# Designing a Minibinder Against a VWFA Domain-Containing Protein

The binder covers a patch of helices and loops on its target, a VWFA domain-containing protein. The helices present small and nonpolar side chains among charged ones, while the loops add an exposed mix of arginines, acidic residues and a tryptophan.

Target sequence: MTDPQLSLVAALLDRSGSMQSIADDTRGGFDAFITTERAAEGTTVVTLAQFDDRYELVYSDRPIETVPPLALEPRGMTALYDAVGRFVTEVGAGLAALPEESRPGSVTVVVMTDGHENSSREWTIEAVRALIGRQESEYSWDFVFLGANMDAVEVGAGLGFAPEKSMTYEATAGGVSAAFSSMAGYQERKRTSRSEGRPVTAEGFTSDERRRSSGR

Starting binder, 70 residues: MSSEDFFNFAEFYLEVIGKSPLVLRLFMALYNFQDVVRDYSDELTEEERKEAGRLIKEFRRFIKRLARRQ

This is the structural model for those sequences.
């Protein structure tokens, strides 16, 4: 049995050149999200990776109390499929190395990007979809997709993300802030469901959350 | 070194997923090795790139043997 008091939030953040206009907002929004999650009951560890045409694991399984302010400097192109493939396999291999009783009872993978795939060399979209489907069906991992400048429901569906757990946000200060606030709301609803003995995968983003993040 | 010398890890992962921690950790070690070689290939000689390609192929075979006995 996994540890029901331990949660992993695994965040994969786009840092490609197009992120330049919202870099400050992304840093501030992420930091606000961490502050909210830090105040929640239970134990949370955070894994952070960033990508452009390359991939960087910034930290792994870090106690949320020690998560520093986000450093994110936009550059490069967008190797979205390679980044997702690398991140999910890396997190999975790390968890597989733990005794089952030491593994998080909740694994949430959040992917946040403002660019379309344009430079992957290793992973096809089909391979990513198969990977995500396996982790969701066999290990009950929760996958959340936040996309700017795109139809995130459509793009997320191609990658294997559930429509209700995919959300478009506007590439503005308000849209980014709303996206991170919506993510915090999503996590809180998930925590409430778990404390009541219900499946952690019950609900996605609300209509109000979708409207606020997209400026509609 | 050419893209032919690099292994497609997406297909390989599907062959080793669900195996022991040993196999998965070795898979990640090989993945990291290939990333470094690819990202810094301009700092290697042509002969060094060819050797890296051979090492990748040999390590892949080793991992596949371990995976088959799982």

The target's helices contribute R86, T89, E90, L131 and R134, and its loops contribute R54, R121, E122 and W123. The binder faces them with helices 1 and 2 and adjoining loops. All structures and outcomes here are computed from models of the interface, not measured. Each round mutates the current lead, the best design so far.

## Round 1

Mutating F to Y at position 9, R to K at position 25 and Y to F at position 31 is predicted to destabilize the complex greatly. In the starting binder, F9 makes a backbone hydrogen bond to target E122, R25 grazes target A97, and Y31 rests on target R86 while hydrogen bonding to W123. Phenylalanine lacks the hydroxyl that probably makes that last bond, but the variant cannot be placed reliably, and no mutation is isolated.

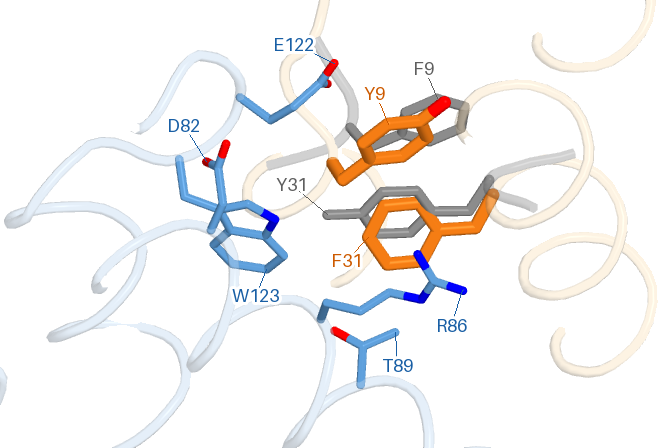
Binder Y to F at position 31 and F to Y at position 9, old side chains gray and new orange, with target R86, E122 and W123 in blue. Each close-up shows one of several predicted models, with close polar atoms joined by dashes; the text counts only contacts that most of the models share.

## Round 2

With D to Y at position 39, the design is predicted to bind more weakly. D39, on binder helix 2, meets target R54 through packing, a backbone hydrogen bond and a salt bridge. The tyrosine's placement is uncertain, but a neutral ring cannot keep the salt bridge, which may matter in this setting.

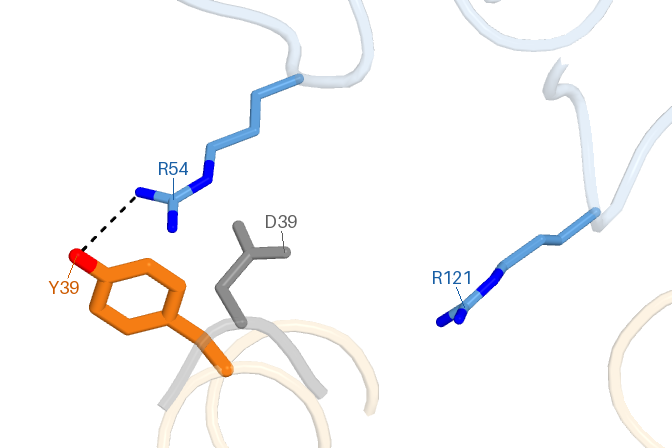
Binder D to Y at position 39, beside target R54 and R121.

## Round 3

L to R at position 24 and Q to F at position 34 give much weaker predicted binding. On binder helix 2, L24 brushes target A93 and A96, and Q34 hydrogen bonds to target E122. No dependable pose emerges, though either a charge beside alanines or the loss of a polar amide could be costly.

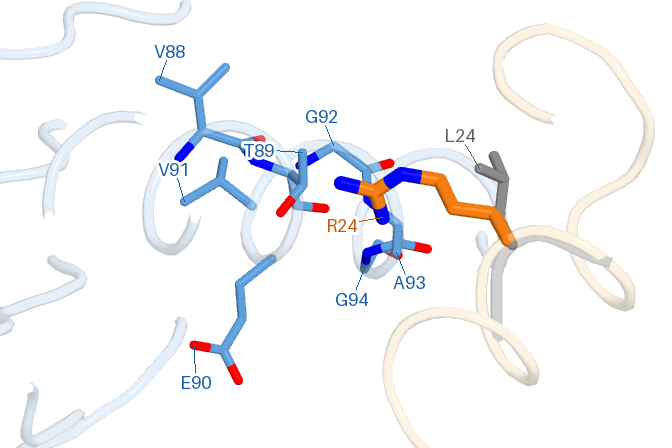
Binder L to R at position 24, overlaid on the earlier pose near target T89, E90 and A93.

## Round 4

Changing A to L at position 10 and G to Y at position 18 is predicted to destabilize the complex. Binder A10 sits against target W123, and the loop residue G18 just reaches target R134. Added bulk might crowd the interface or restrict the loop, but the new contacts are unresolved.

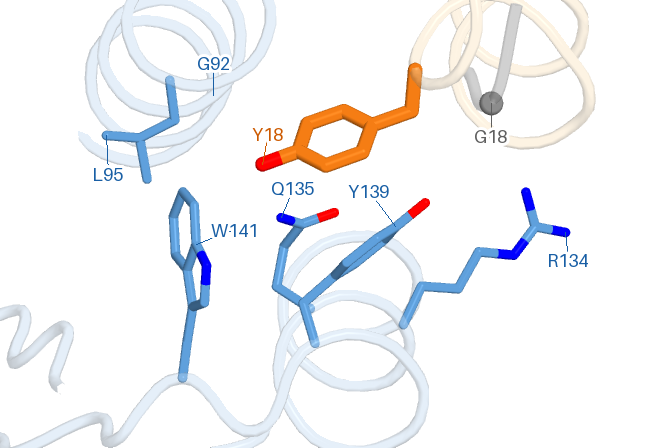
Binder G to Y at position 18, near target R134, Q135 and Y139.

## Round 5

A variant with F to Y at position 7, I to V at position 17 and Y to E at position 31 is predicted to bind far more weakly. Binder F7 skims target E122, and I17 leans on target R134. Glutamate removes the Y31 ring that covers target R86, a plausible cost that the uncertain model cannot confirm.

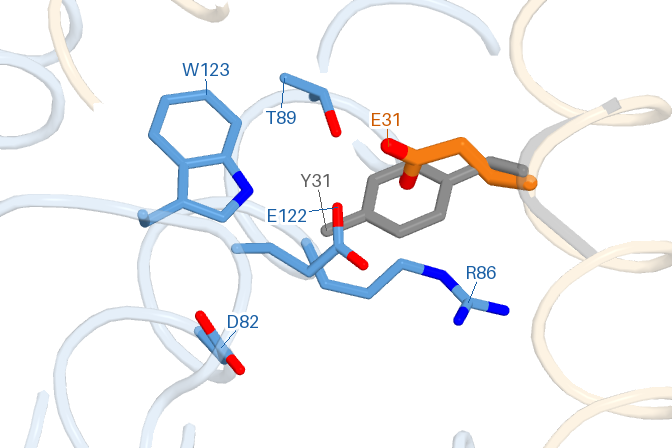
Binder Y to E at position 31, superimposed on the earlier pose with target D82, R86 and W123.

## Round 6

R to K at position 38, alone, weakens predicted binding. Binder R38 forms a salt bridge with target E122 and lies against target R121 despite their like charges. Lysine keeps the charge, so arginine's reach and flat guanidinium group may be what counts, although the lysine's contacts are unknown.

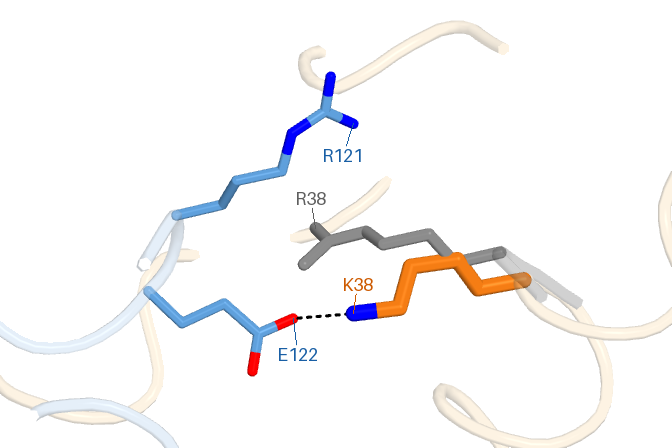
Binder R to K at position 38, with target R121 and E122.

## Round 7

Pairing I to Y at position 17 with Y to E at position 31 is predicted to destabilize the complex severely. The original side chains meet target R134, and target R86 and W123, respectively; their replacements cannot be located with confidence. The glutamate shared with round 5 suggests, without proving, that charge is a poor substitute for the ring.

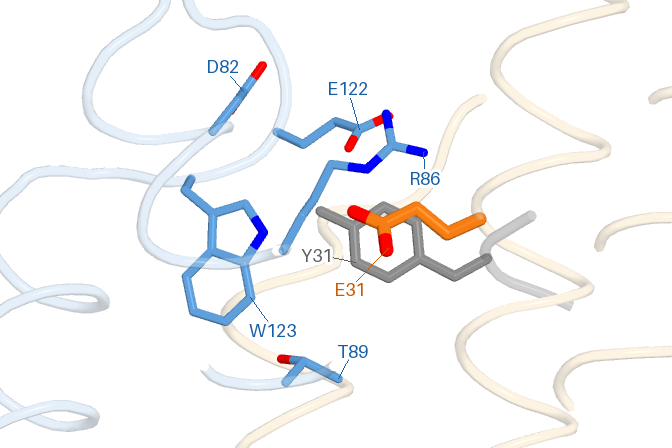
Binder Y to E at position 31, among target R86, T89 and W123.

## Round 8

Weaker binding is predicted for N to H at position 8, N to E at position 32 and D to E at position 39. Binder N8 lightly contacts target E122, N32 hydrogen bonds to target R86, and D39 pairs with target R54. Acids should suit these arginines, so glutamate may be too long, though no trustworthy structure tests this.

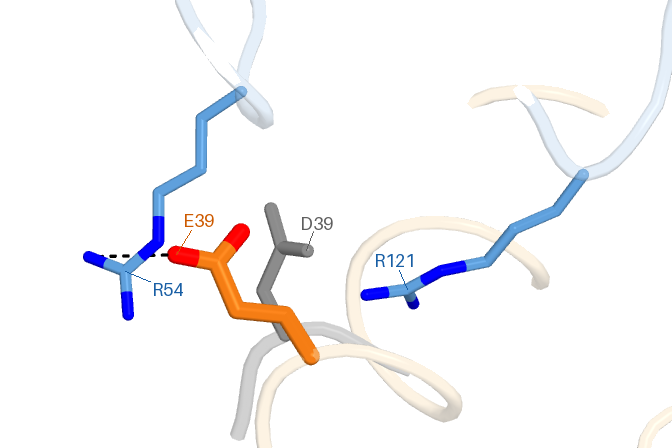
Binder D to E at position 39, next to target R54 and R121.

## Round 9

Y to T at position 13 together with Y to L at position 31 is predicted to destabilize the complex. Y13, on binder helix 1, spans target T89, W123 and L131, while Y31 meets target R86 and W123. The variant's geometry is doubtful, but smaller side chains probably cover this patch less fully.

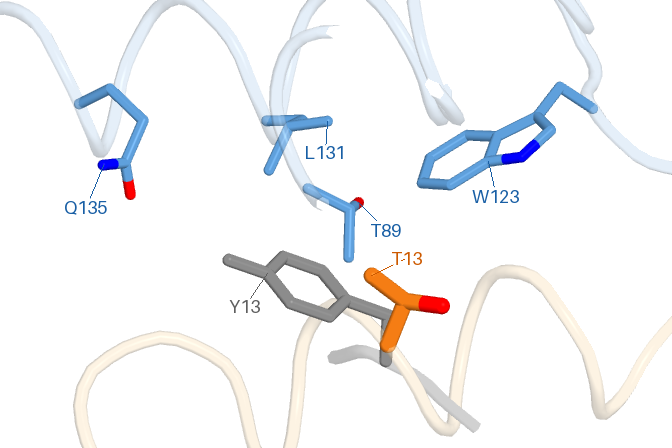
Binder Y to T at position 13, with target T89, W123 and L131.

## Round 10

After F to W at position 7, the binder is predicted to bind more weakly. This loop residue has only marginal contact with target E122, and the tryptophan has no reliable placement. The contacts do not explain the result.

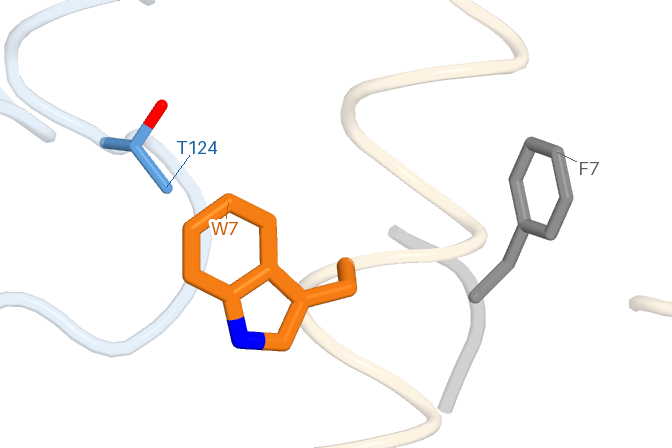
Binder F to W at position 7, laid over the earlier pose near target T124.

## Round 11

Predicted binding weakens sharply with F to Y at position 7, A to F at position 10 and D to K at position 39. The pose is unsettled, but phenylalanine might crowd target W123 where alanine fits, and lysine replaces the partner of target R54 with a like charge. The starting design remains the current lead.

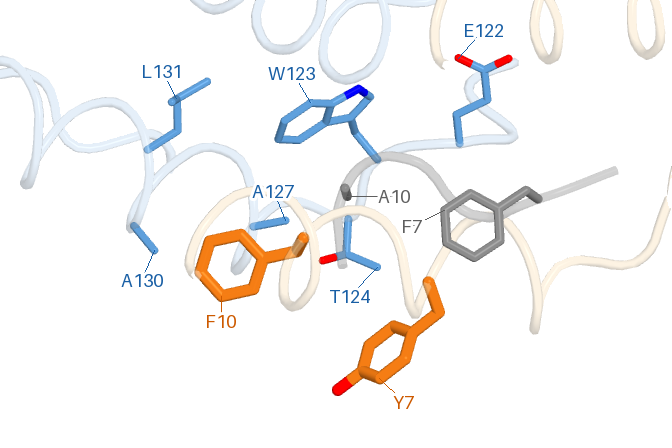
Binder A to F at position 10 and F to Y at position 7, near target E122, W123 and A127.

## Round 12

With I to M at position 17 and N to D at position 32, the design is predicted to bind more tightly. Binder M17 keeps the packing against target R134, and D32 turns a hydrogen bond with target R86 into a salt bridge. Binder N8 also gains a hydrogen bond to the backbone of target E122. Aspartate adds charge without adding length, an appealing explanation, though neither mutation is tested alone. Both carry forward in the current lead.

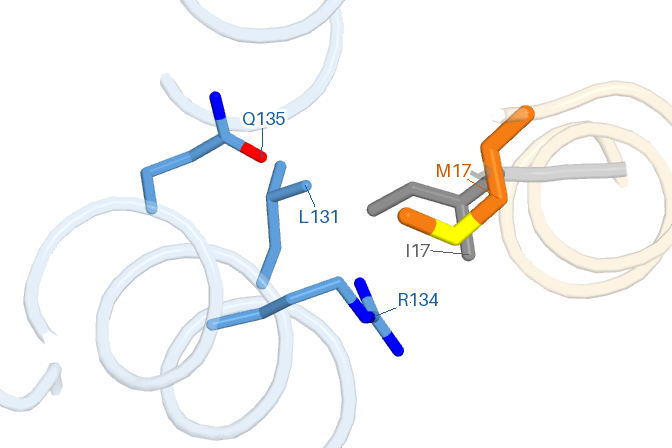
Binder I to M at position 17, beside target L131, R134 and Q135.

## Round 13

D to R at position 39 is predicted to destabilize the complex greatly. In the current lead, D39 touches target R54, makes a backbone hydrogen bond to it, and forms a salt bridge with target R121. Repulsion from these arginines seems likely in this background, although the new arrangement is uncertain. The mutation is dropped.

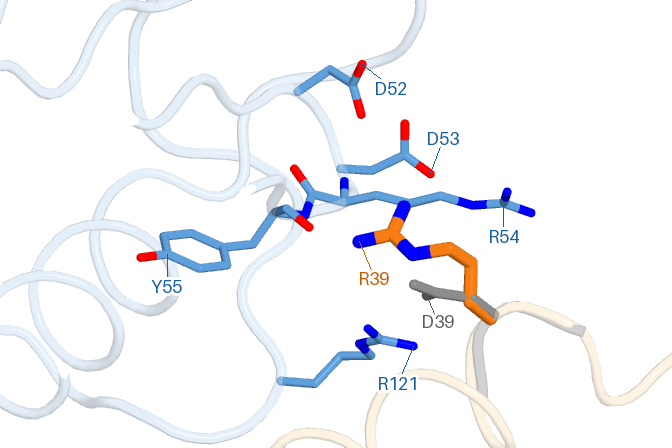
Binder D to R at position 39, overlaid on the earlier pose with target D53, R54 and R121.

## Round 14

Together, F to V at position 7, A to P at position 10 and L to M at position 14 are predicted to stabilize the complex. Binder V7 stays peripheral, P10 meets target E122 as well as W123, and M14 settles against target R134, which leucine only grazes. Binder L24 and F27 gain packing on target A96 and T89 respectively, while binder N8 and Q34 lose their hydrogen bonds to target E122. Broader packing seems to outweigh those losses. All three mutations join the current lead.

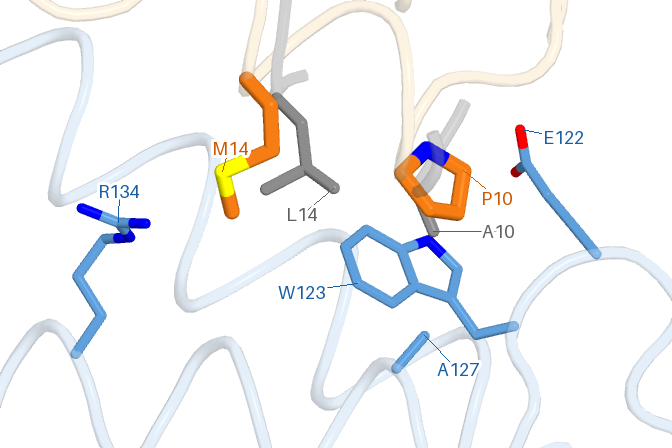
Binder A to P at position 10 and L to M at position 14, with target E122, W123, A127 and R134.

## Round 15

N to L at position 8, Y to A at position 31 and D to E at position 39 give far weaker predicted binding. Binder N8 is marginal, D39 engages target R54 and R121, and Y31 now covers target R86 and T89 and hydrogen bonds to E122 and W123. Alanine could do little of that work, though the variant's contacts are undetermined. The current lead stands.

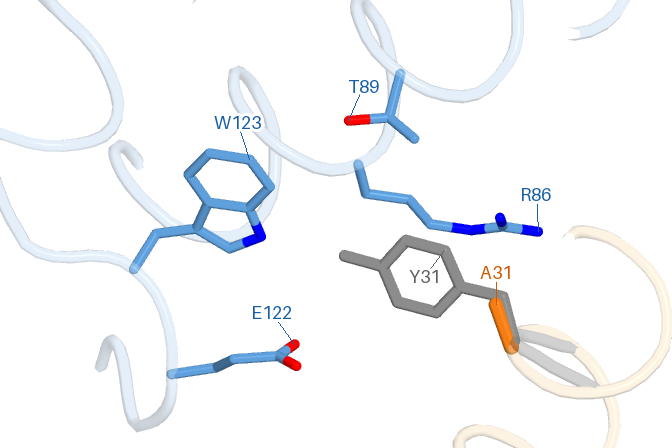
Binder Y to A at position 31, superimposed on the earlier pose with target R86, T89, E122 and W123.

## Round 16

Tighter binding is predicted for F to I at position 9. This helix 1 residue keeps its backbone hydrogen bond to target E122 and now also nestles against E122 and W123, suggesting that a compact, branched side chain fits that loop better. Binder P10, M14 and M28 gain packing on target A127, L131 and T89 respectively. The recent packing by binder L24 and F27 disappears, as does the hydrogen bond from Y31 to target E122. The mutation is kept.

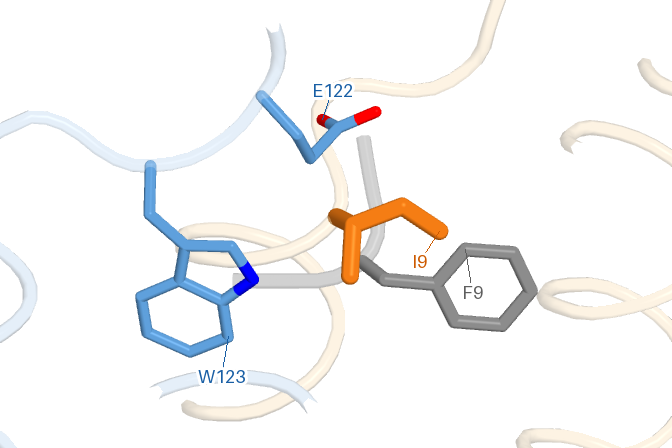
Binder F to I at position 9, beside target E122 and W123.

## Round 17

Combining D to Y at position 5, D to R at position 39 and Y to E at position 40 is predicted to stabilize the complex. Binder position 5 has no consistent target contact before or after, and position 40 loses its faint touch on target R54. R39 still lies against R54, but gives up the salt bridges to target R54 and R121 and brings like charges together. Binder M14 leaves target R134, and the close charge repulsion between binder R38 and target R121 disappears.

The contacts do not readily explain the contrast with round 13. Binder E40 might offset the added positive charge, but that is untested. All three mutations are retained.

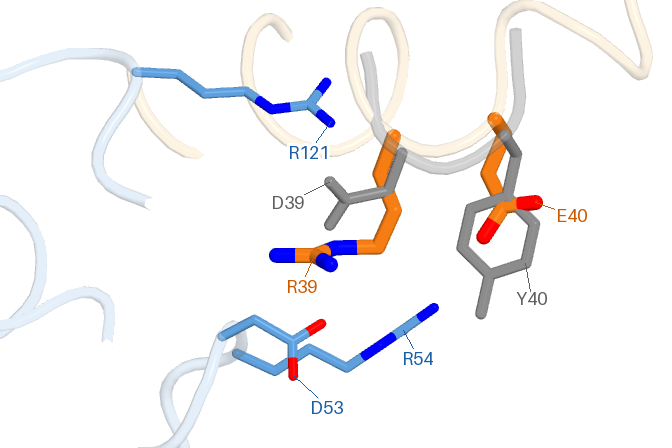
Binder D to R at position 39 and Y to E at position 40, near target D53, R54 and R121.

## The resulting design

The round 17 design is the best overall and is predicted to bind far more tightly than the start, with a confidently modelled interface.

Final sequence: MSSEYFVNIPEFYMEVMGKSPLVLRLFMALYDFQDVVRRESDELTEEERKEAGRLIKEFRRFIKRLARRQ

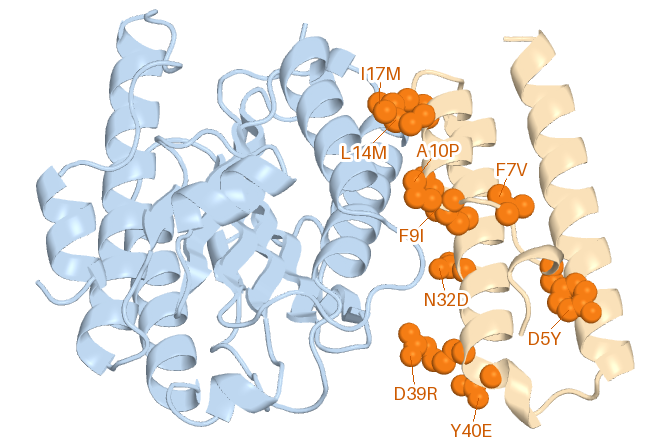
The whole final complex, target pale blue and binder pale orange, with side chains that differ from the start as orange spheres.

## What this target wants

Along binder helix 1 and the following loop, the predictions favor largely nonpolar packing: compact I9 and P10 at the target's E122 and W123 loop, aromatic Y13 on target T89 and L131, and flexible M14 and M17 reaching target A130, L131 and R134.

On helix 2, they favor surrounding target R86 with nonpolar M28, aromatic Y31 and the short acid D32. Y31 also hydrogen bonds to target W123, and every variant replacing it fares worse, though always alongside other mutations. Target E122 takes a hydrogen bond from binder Q34 and a salt bridge from R38, where arginine is preferred to lysine.

The predictions disfavor tryptophan at binder position 7 and, less certainly, bulky residues at position 10 or loss of the rings at 13 and 31. At position 39 they favor aspartate over either lone replacement tried; arginine is favored only in the later design that also carries Y5 and E40.